Researcher: The target is NEDD8, a ubiquitin-like protein from bilaterian animals, and the binder is a 92-residue minibinder.

Target: MLIKVKTLTGKEIELDIEPNDKVERIKEKVEEKEGIPPPQQRLIFAGKQMNDDKTATDYKVTHHSFIYLQGKAPNSR

Starting design: SIFSKELVKNLIADLTKKYESMKDKSAEDILDLVFSGAVDVLEEIEDVSEKEANQFFDTFLKVTNAGLSKPGSPFEWERFEKNVLGALVENQ

Folding the sequences together gives this model.
Amino acid sequence: MLIKVKTLTGKEIELDIEPNDKVERIKEKVEEKEGIPPPQQRLIFAGKQMNDDKTATDYKVTHHSFIYLQGKAPNSR
Amino acid sequence: SIFSKELVKNLIADLTKKYESMKDKSAEDILDLVFSGAVDVLEEIEDVSEKEANQFFDTFLKVTNAGLSKPGSPFEWERFEKNVLGALVENQ
């Protein structure tokens, strides 16, 4: 399913994920596009921070859902 | 809306205390502060829809990013407070 990830600066990226993908796997797909390592990422859906061990289905993420990305590239620490 | 004037004012007061305590006030640090505070508030509200949460976050982020992009001026926290209150409360 296609979802949108929005950064704090307003950039939007699209990801293709599976409903049973763990949040950790979603963070890996974000890294491929944005270069932010998964330990530095926070993903927020519908106002709730997403835990690595849960799945997209656990948070009721659906087709065209928006997820907010908070994170820093390693060189900006 | 689910966001009362009192809720927004209390959030802004908490953010102000944290902002004054920050060692570095970079653009990235200010965005992180504001967004984290908005997340903390929404995590306490049961049954917030995706649309309502997105509206809340977009308002904070748009106002913050507008304040950060002003050339020749440091980020003016008091103007940010006024603009967020205007956008979330006074435009209802």
């Amino acid at each position: 399913m296609l979802i949108k990830v929005k950064t704090l600066t307003g950039k939007e990226i699209e990801l293709d994920i599976e409903p049973n993908d763990k949040v950790e796997r979603i963070k890996e797909k974000v890294e491929e596009k944005e270069g932010i390592p998964p330990p530095q990422q926070r993903l927020i859906f519908a106002g709730k921070q997403m835990n690595d061990d849960k799945t997209a289905t656990d948070y009721k993420v659906t087709h065209h859902s928006f997820i907010y990305l908070q994170g820093k590239a390693p060189n900006s620490r | 809306s689910i966001f009362s004037k009192e809720l927004v004012k209390n959030l802004i007061a908490d953010l102000t205390k944290k902002y004054e305590s920050m060692k570095d006030k970079s653009a990235e640090d200010i965005l992180d502060l504001v967004f984290s505070g908005a997340v903390d508030v929404l995590e306490e509200i049961e049954d917030v829809s995706e649309k309502e949460a997105n509206q809340f976050f977009d308002t904070f982020l748009k106002v913050t990013n507008a304040g950060l992009s002003k050339p020749g001026s440091p980020f003016e926290w008091e103007r940010f407070e006024k603009n967020v209150l205007g956008a979330l409360v006074e435009n209802q």

What is the site like?

Modeller: The target offers a hydrophobic patch around Leu8, Ile44 and Tyr68, bordered by the Ala46–Gly47 turn and polar Lys6, Arg42, Lys48, Gln70 and Lys72. The binder covers it with its second and third helices. All structures and outcomes here come from computation, not measurement.

Researcher: If I introduce Ser36Thr+Glu43Tyr+Asn65Asp into the binder, does predicted binding go down?

Modeller: Yes, sharply. Thr36 keeps a hydrogen bond to target Gln70 but loses the one to Arg42. Tyr43 and Asp65 give up hydrogen bonds to the target backbone at Gln49 and Leu8, respectively. The starting sequence remains the working design.

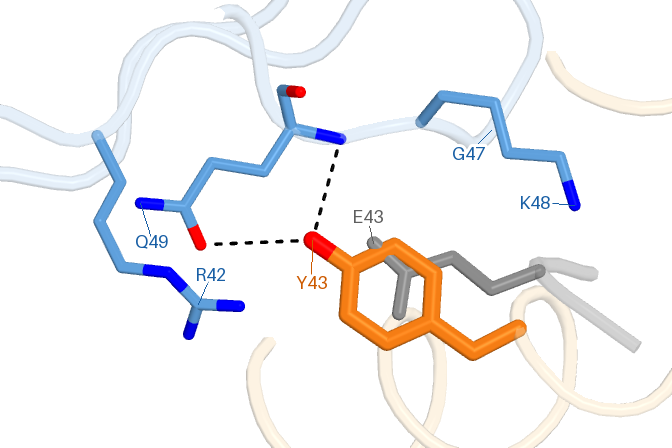
Glu43Tyr near target Arg42, Lys48 and Gln49, with the old side chain gray, the new one orange and target residues blue. Throughout, dashed lines are the polar contacts of just the one model drawn; a bond that most other predictions lack is treated as absent in the text.

Researcher: Is Phe35Leu+Leu42His+Leu61Gln likely to hurt the interaction?

Modeller: Yes, badly, and no reliable complex is predicted. Binder Phe35 normally lies against target Leu8, Ile44, Tyr68 and Gln70, with Leu61 also covering Leu8 and Tyr68. Smaller or more polar side chains probably cover this greasy surface poorly.

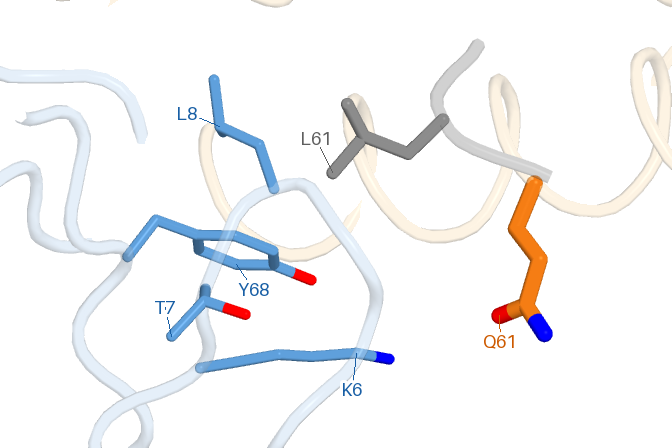
Leu61Gln near target Leu8 and Tyr68, with the mutant superposed on the earlier pose.

Researcher: Does Glu28Asn+Phe35Met+Ser36Ala hold onto the target as well as before?

Modeller: No, it is predicted to hold less well. Of the phenyl ring's target partners, Met35 retains only Leu8. Ala36 cannot hydrogen-bond to Arg42 or Gln70, and Asn28 loses touch with Lys72.

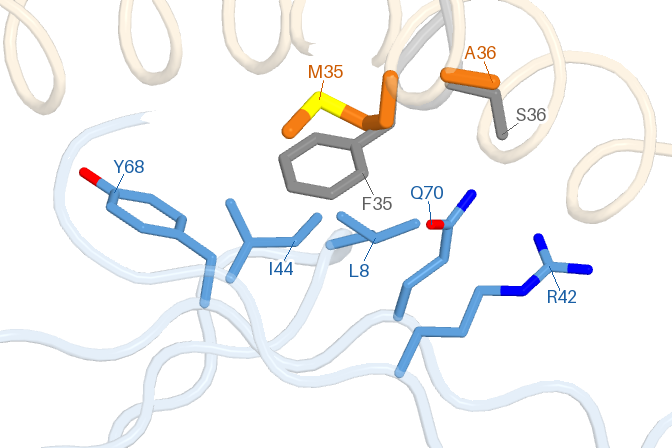
Phe35Met and Ser36Ala near target Leu8, Arg42, Ile44, Tyr68 and Gln70.

Researcher: Would Leu42Asp+Ala53Asp hurt the binder's grip?

Modeller: Yes, the modelled grip weakens greatly, leaving the docking uncertain. Binder Leu42 and Ala53 rest on target Gly47 and Ala46, and that turn probably cannot compensate for burying carboxylates.

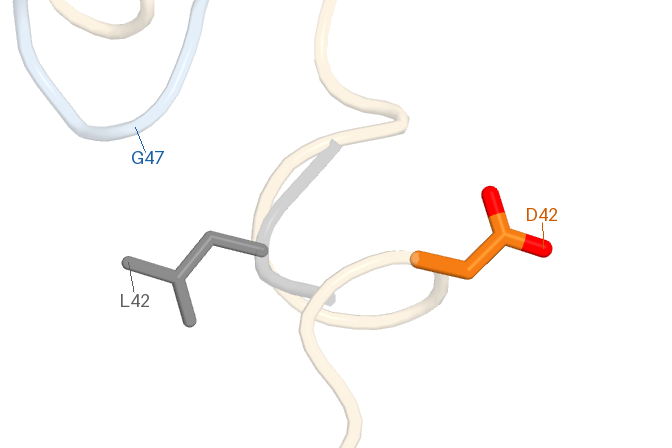
Leu42Asp beside target Gly47, with the mutant superposed on the earlier pose.

Researcher: Evaluate the effect of Leu31Met+Val48Leu+Glu50Met on affinity.

Modeller: Predicted affinity falls steeply. Met31 still touches target Leu8, but Leu48 loses a faint contact with Ala46, and Met50, though touching Phe45 and Ala46, lacks glutamate's hydrogen bond to the Phe66 backbone. The binder's backbone bonds to target Lys48 also disappear.

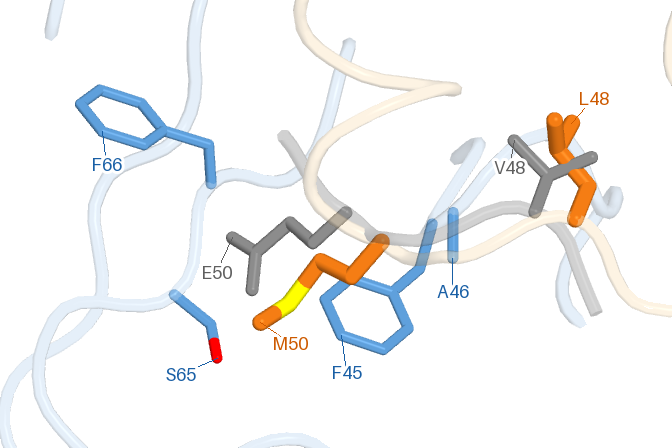
Glu50Met and Val48Leu near target Phe45, Ala46, Ser65 and Phe66.

Researcher: With Phe35His+Phe57Tyr+Leu61Phe, does binding go down?

Modeller: Yes, the prediction drops a long way and gives no trustworthy pose. All these binder positions meet target Tyr68, so added polarity and bulk may disrupt their shared packing.

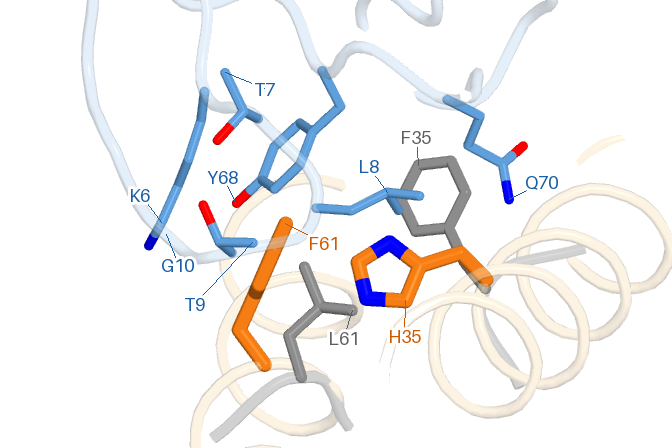
Leu61Phe and Phe35His near target Leu8, Tyr68 and Gln70.

Researcher: Is Phe35Trp+Asp58Val+Asn65Trp likely to hurt?

Modeller: Yes, severely, with no dependable placement predicted. Valine cannot reproduce binder Asp58's salt bridge to target Lys6, and the tryptophans may crowd the area around Leu8.

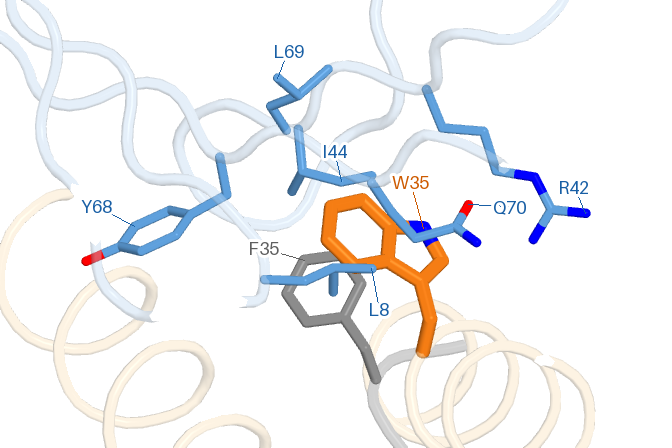
Phe35Trp near target Leu8, Ile44, Tyr68 and Gln70.

Researcher: Does Leu31Ala+Ala53Met hold on as well?

Modeller: No, its computed hold is weaker. Ala31 no longer reaches target Leu8. Met53 extends from Ala46 to Gly47, while binder Leu42 loses Gly47 and the backbone bonds to target Lys48 vanish, suggesting that methionine displaces its neighbours.

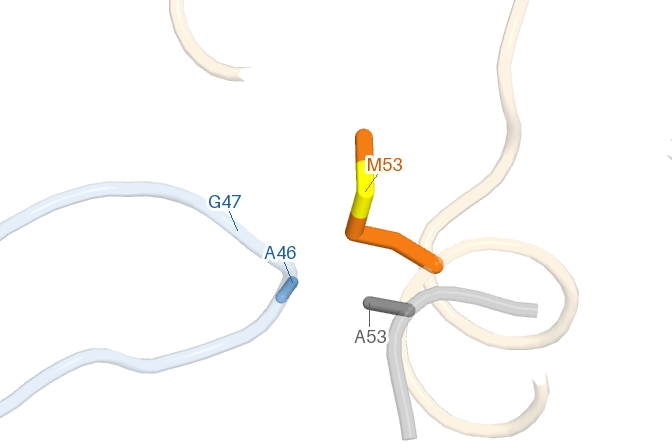
Ala53Met beside target Ala46 and Gly47.

Researcher: Would Glu28Ala+Phe35Gln+Asn65Thr hurt the grip?

Modeller: Yes, it is predicted to weaken greatly, without a credible pose. A polar amide replaces the ring on the patch, and the shorter side chains at 28 and 65 may fail to reach target Lys72 and Leu8.

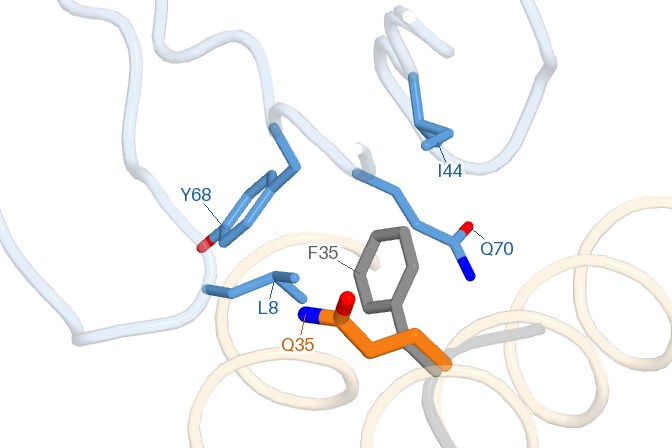
Phe35Gln near target Leu8, Ile44, Tyr68 and Gln70.

Researcher: What does Ser36Leu+Glu43Met+Leu61Ile do to affinity?

Modeller: Predicted affinity decreases. Ile61 keeps target Leu8 and Tyr68, but Leu36 only grazes Arg42 and Gln70, and Met43 loses the bond to Gln49's backbone. Those missing hydrogen bonds may contribute. The starting sequence is still the working design.

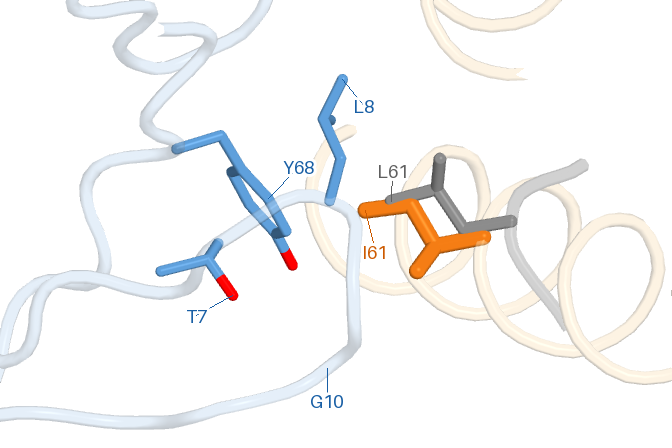
Leu61Ile near target Leu8 and Tyr68.

Researcher: If I introduce Met22Ala+Ser36Asn, does binding go down?

Modeller: No, predicted binding goes up, and this becomes the working design. Asn36 hydrogen-bonds to target Arg42 and Gln70, as serine does, and its amide may suit them better. Position 22 makes no lasting target contact, and binder Asp58 loses its bond to Tyr68, so the contacts do not settle which replacement helps.

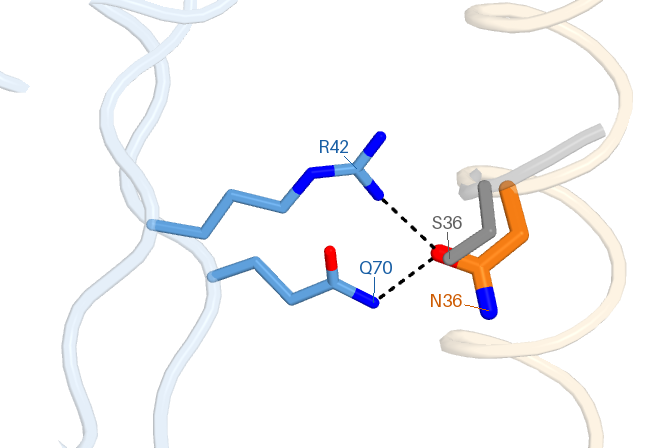
Ser36Asn beside target Arg42 and Gln70.

Researcher: Is Leu42Phe+Asp58Lys likely to hurt?

Modeller: Yes, the prediction is worse. Phe42 keeps target Gly47 and makes a backbone bond to Lys48. Lys58's backbone bonds to Tyr68, but its positive charge replaces the salt bridge to Lys6 and may repel it. Binder Asn54 also loses Tyr68.

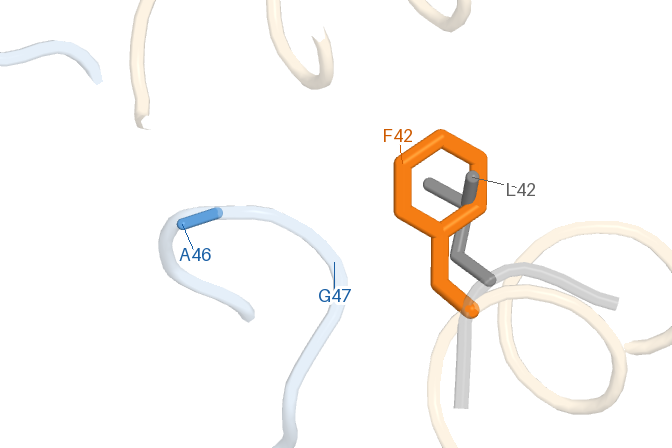
Leu42Phe beside target Ala46 and Gly47.

Researcher: Does Phe35Asn+Leu61Lys hold on as well?

Modeller: No, far less well in the model, which finds no convincing pose. Burying an amide and a charge against target Leu8 and Tyr68 is probably costly.

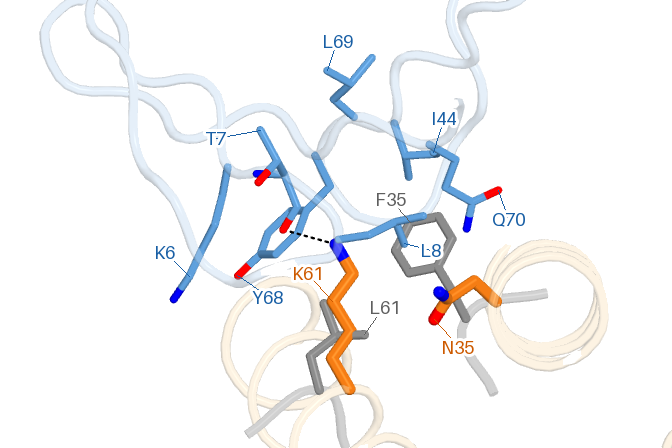
Leu61Lys and Phe35Asn near target Leu8, Ile44 and Tyr68.

Researcher: Would Phe35Asn+Glu43Met+Asn65Gln hurt the grip?

Modeller: Yes, a large loss is predicted, with the docking unresolved. Binder Leu61 is intact here and Glu43 only brushes the target in the working design, so suspicion falls on the missing ring, though Gln65 could disturb contacts with target Leu8 and Thr9.

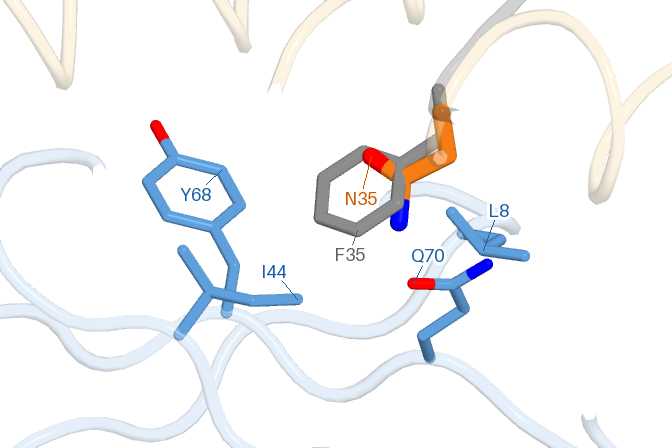
Phe35Asn near target Leu8, Ile44, Tyr68 and Gln70.

Researcher: Evaluate Phe35Lys+Leu61Phe.

Modeller: Computed affinity plunges, and no pose is reliable. A ring at binder position 61 evidently does not make up for putting lysine where Phe35 covers the patch.

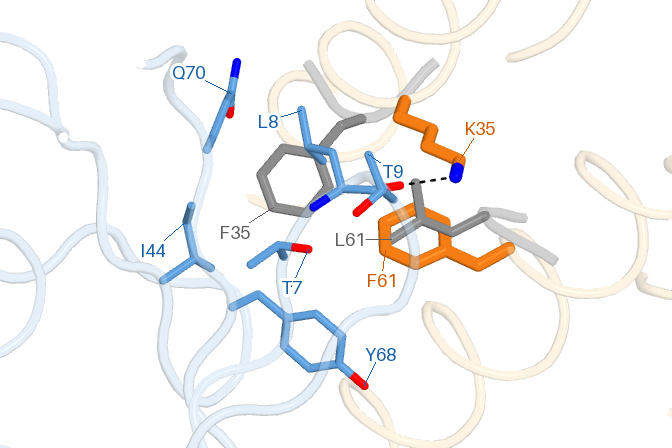
Phe35Lys and Leu61Phe near target Leu8, Ile44 and Tyr68.

Researcher: With Thr16Ser+Ser21Arg+Phe57Leu, does binding go down?

Modeller: No, it is predicted to rise, making this the working design. Leu57 keeps target Tyr68 but gives up Ile44 and Gly47, while positions 16 and 21 stay off the interface. Binder Glu28 gains a salt bridge to target Lys72. The smaller side chain might let the helices settle differently, but no replacement can be credited alone.

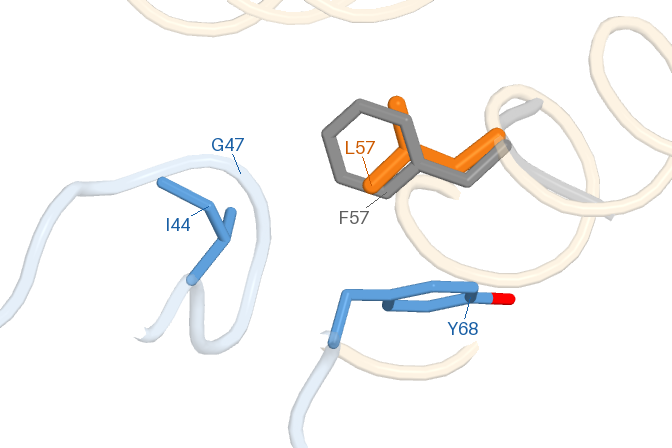
Phe57Leu near target Ile44, Gly47 and Tyr68.

Researcher: Is Phe35Met+Glu43Lys likely to hurt?

Modeller: Yes, heavily, and the predicted placement is unreliable. Methionine lacks the ring's broad face, and Lys43 brings positive charge near target Lys48. The earlier Met35 mutant stays docked, so Lys43 or the other sequence differences probably matter too.

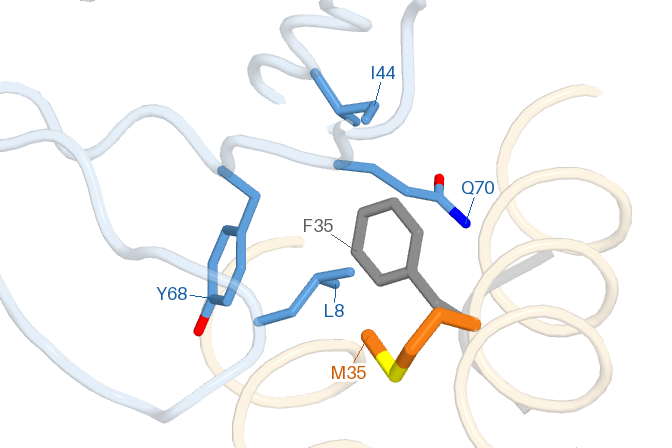
Phe35Met near target Leu8, Ile44, Tyr68 and Gln70.

Researcher: Does Leu31Lys+Asp58Ser hold on as well?

Modeller: No, its predicted hold is much weaker. Lys31 only skims target Leu8, where leucine sits snugly. Ser58 makes a backbone bond to Tyr68 but forfeits the Lys6 salt bridge, and binder Glu28 loses its bridge to Lys72.

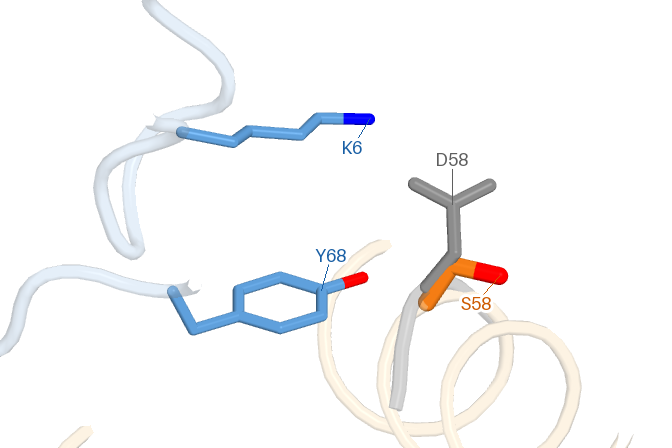
Asp58Ser beside target Lys6 and Tyr68.

Researcher: Would Asp32Val+Leu61Met hurt the grip?

Modeller: Yes, the modelled grip weakens. Val32 cannot make aspartate's hydrogen bond to target Gln70, and Met61 keeps Leu8 but loses Tyr68. The binder regains backbone bonds to target Lys48, apparently without offsetting those losses.

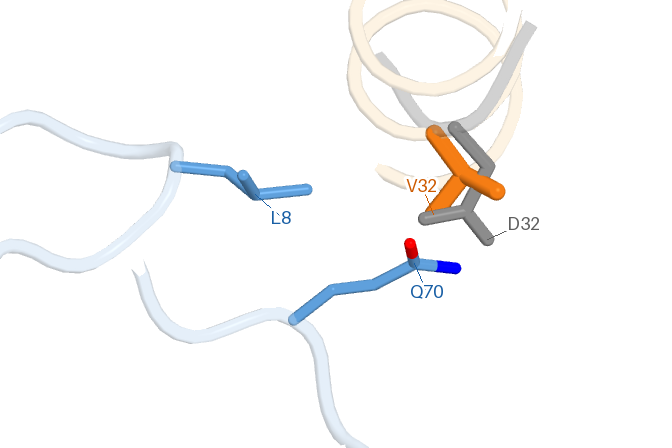
Asp32Val near target Leu8 and Gln70.

Researcher: Which design comes out best?

Modeller: The one carrying Thr16Ser+Ser21Arg+Met22Ala+Ser36Asn+Phe57Leu. It is predicted to bind far better than the start, with a confidently modelled interface.

Final design: SIFSKELVKNLIADLSKKYERAKDKSAEDILDLVFNGAVDVLEEIEDVSEKEANQFLDTFLKVTNAGLSKPGSPFEWERFEKNVLGALVENQ

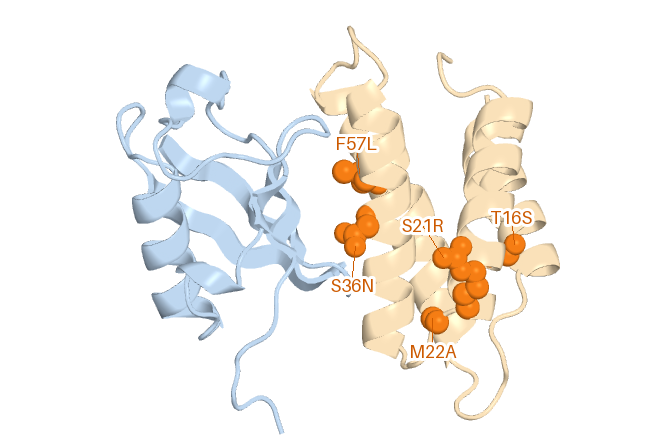
The final complex, with the target pale blue, the binder pale orange and side chains differing from the start as orange spheres.

Researcher: What does this target want from a binder?

Modeller: The predictions favor a hydrophobic centre: binder Phe35 across target Leu8, Ile44 and Tyr68, supported by Leu31, Val39, Leu57 and Leu61, with Leu42 and a small Ala53 against the Ala46–Gly47 turn.

Around it they favor matched polar partners. Binder Asn36 meets target Arg42 and Gln70, Asp32 meets Gln70, and acidic Glu28 and Asp58 pair with Lys72 and Lys6. Binder Glu50 and Asn65 bond to the target backbone, and Asn54 meets Tyr68.

They disfavor replacing Phe35, putting charge or polarity on the patch or turn, and removing the rim's hydrogen bonds and salt bridges. Since every mutant combines replacements, these preferences are inferences from the overall pattern.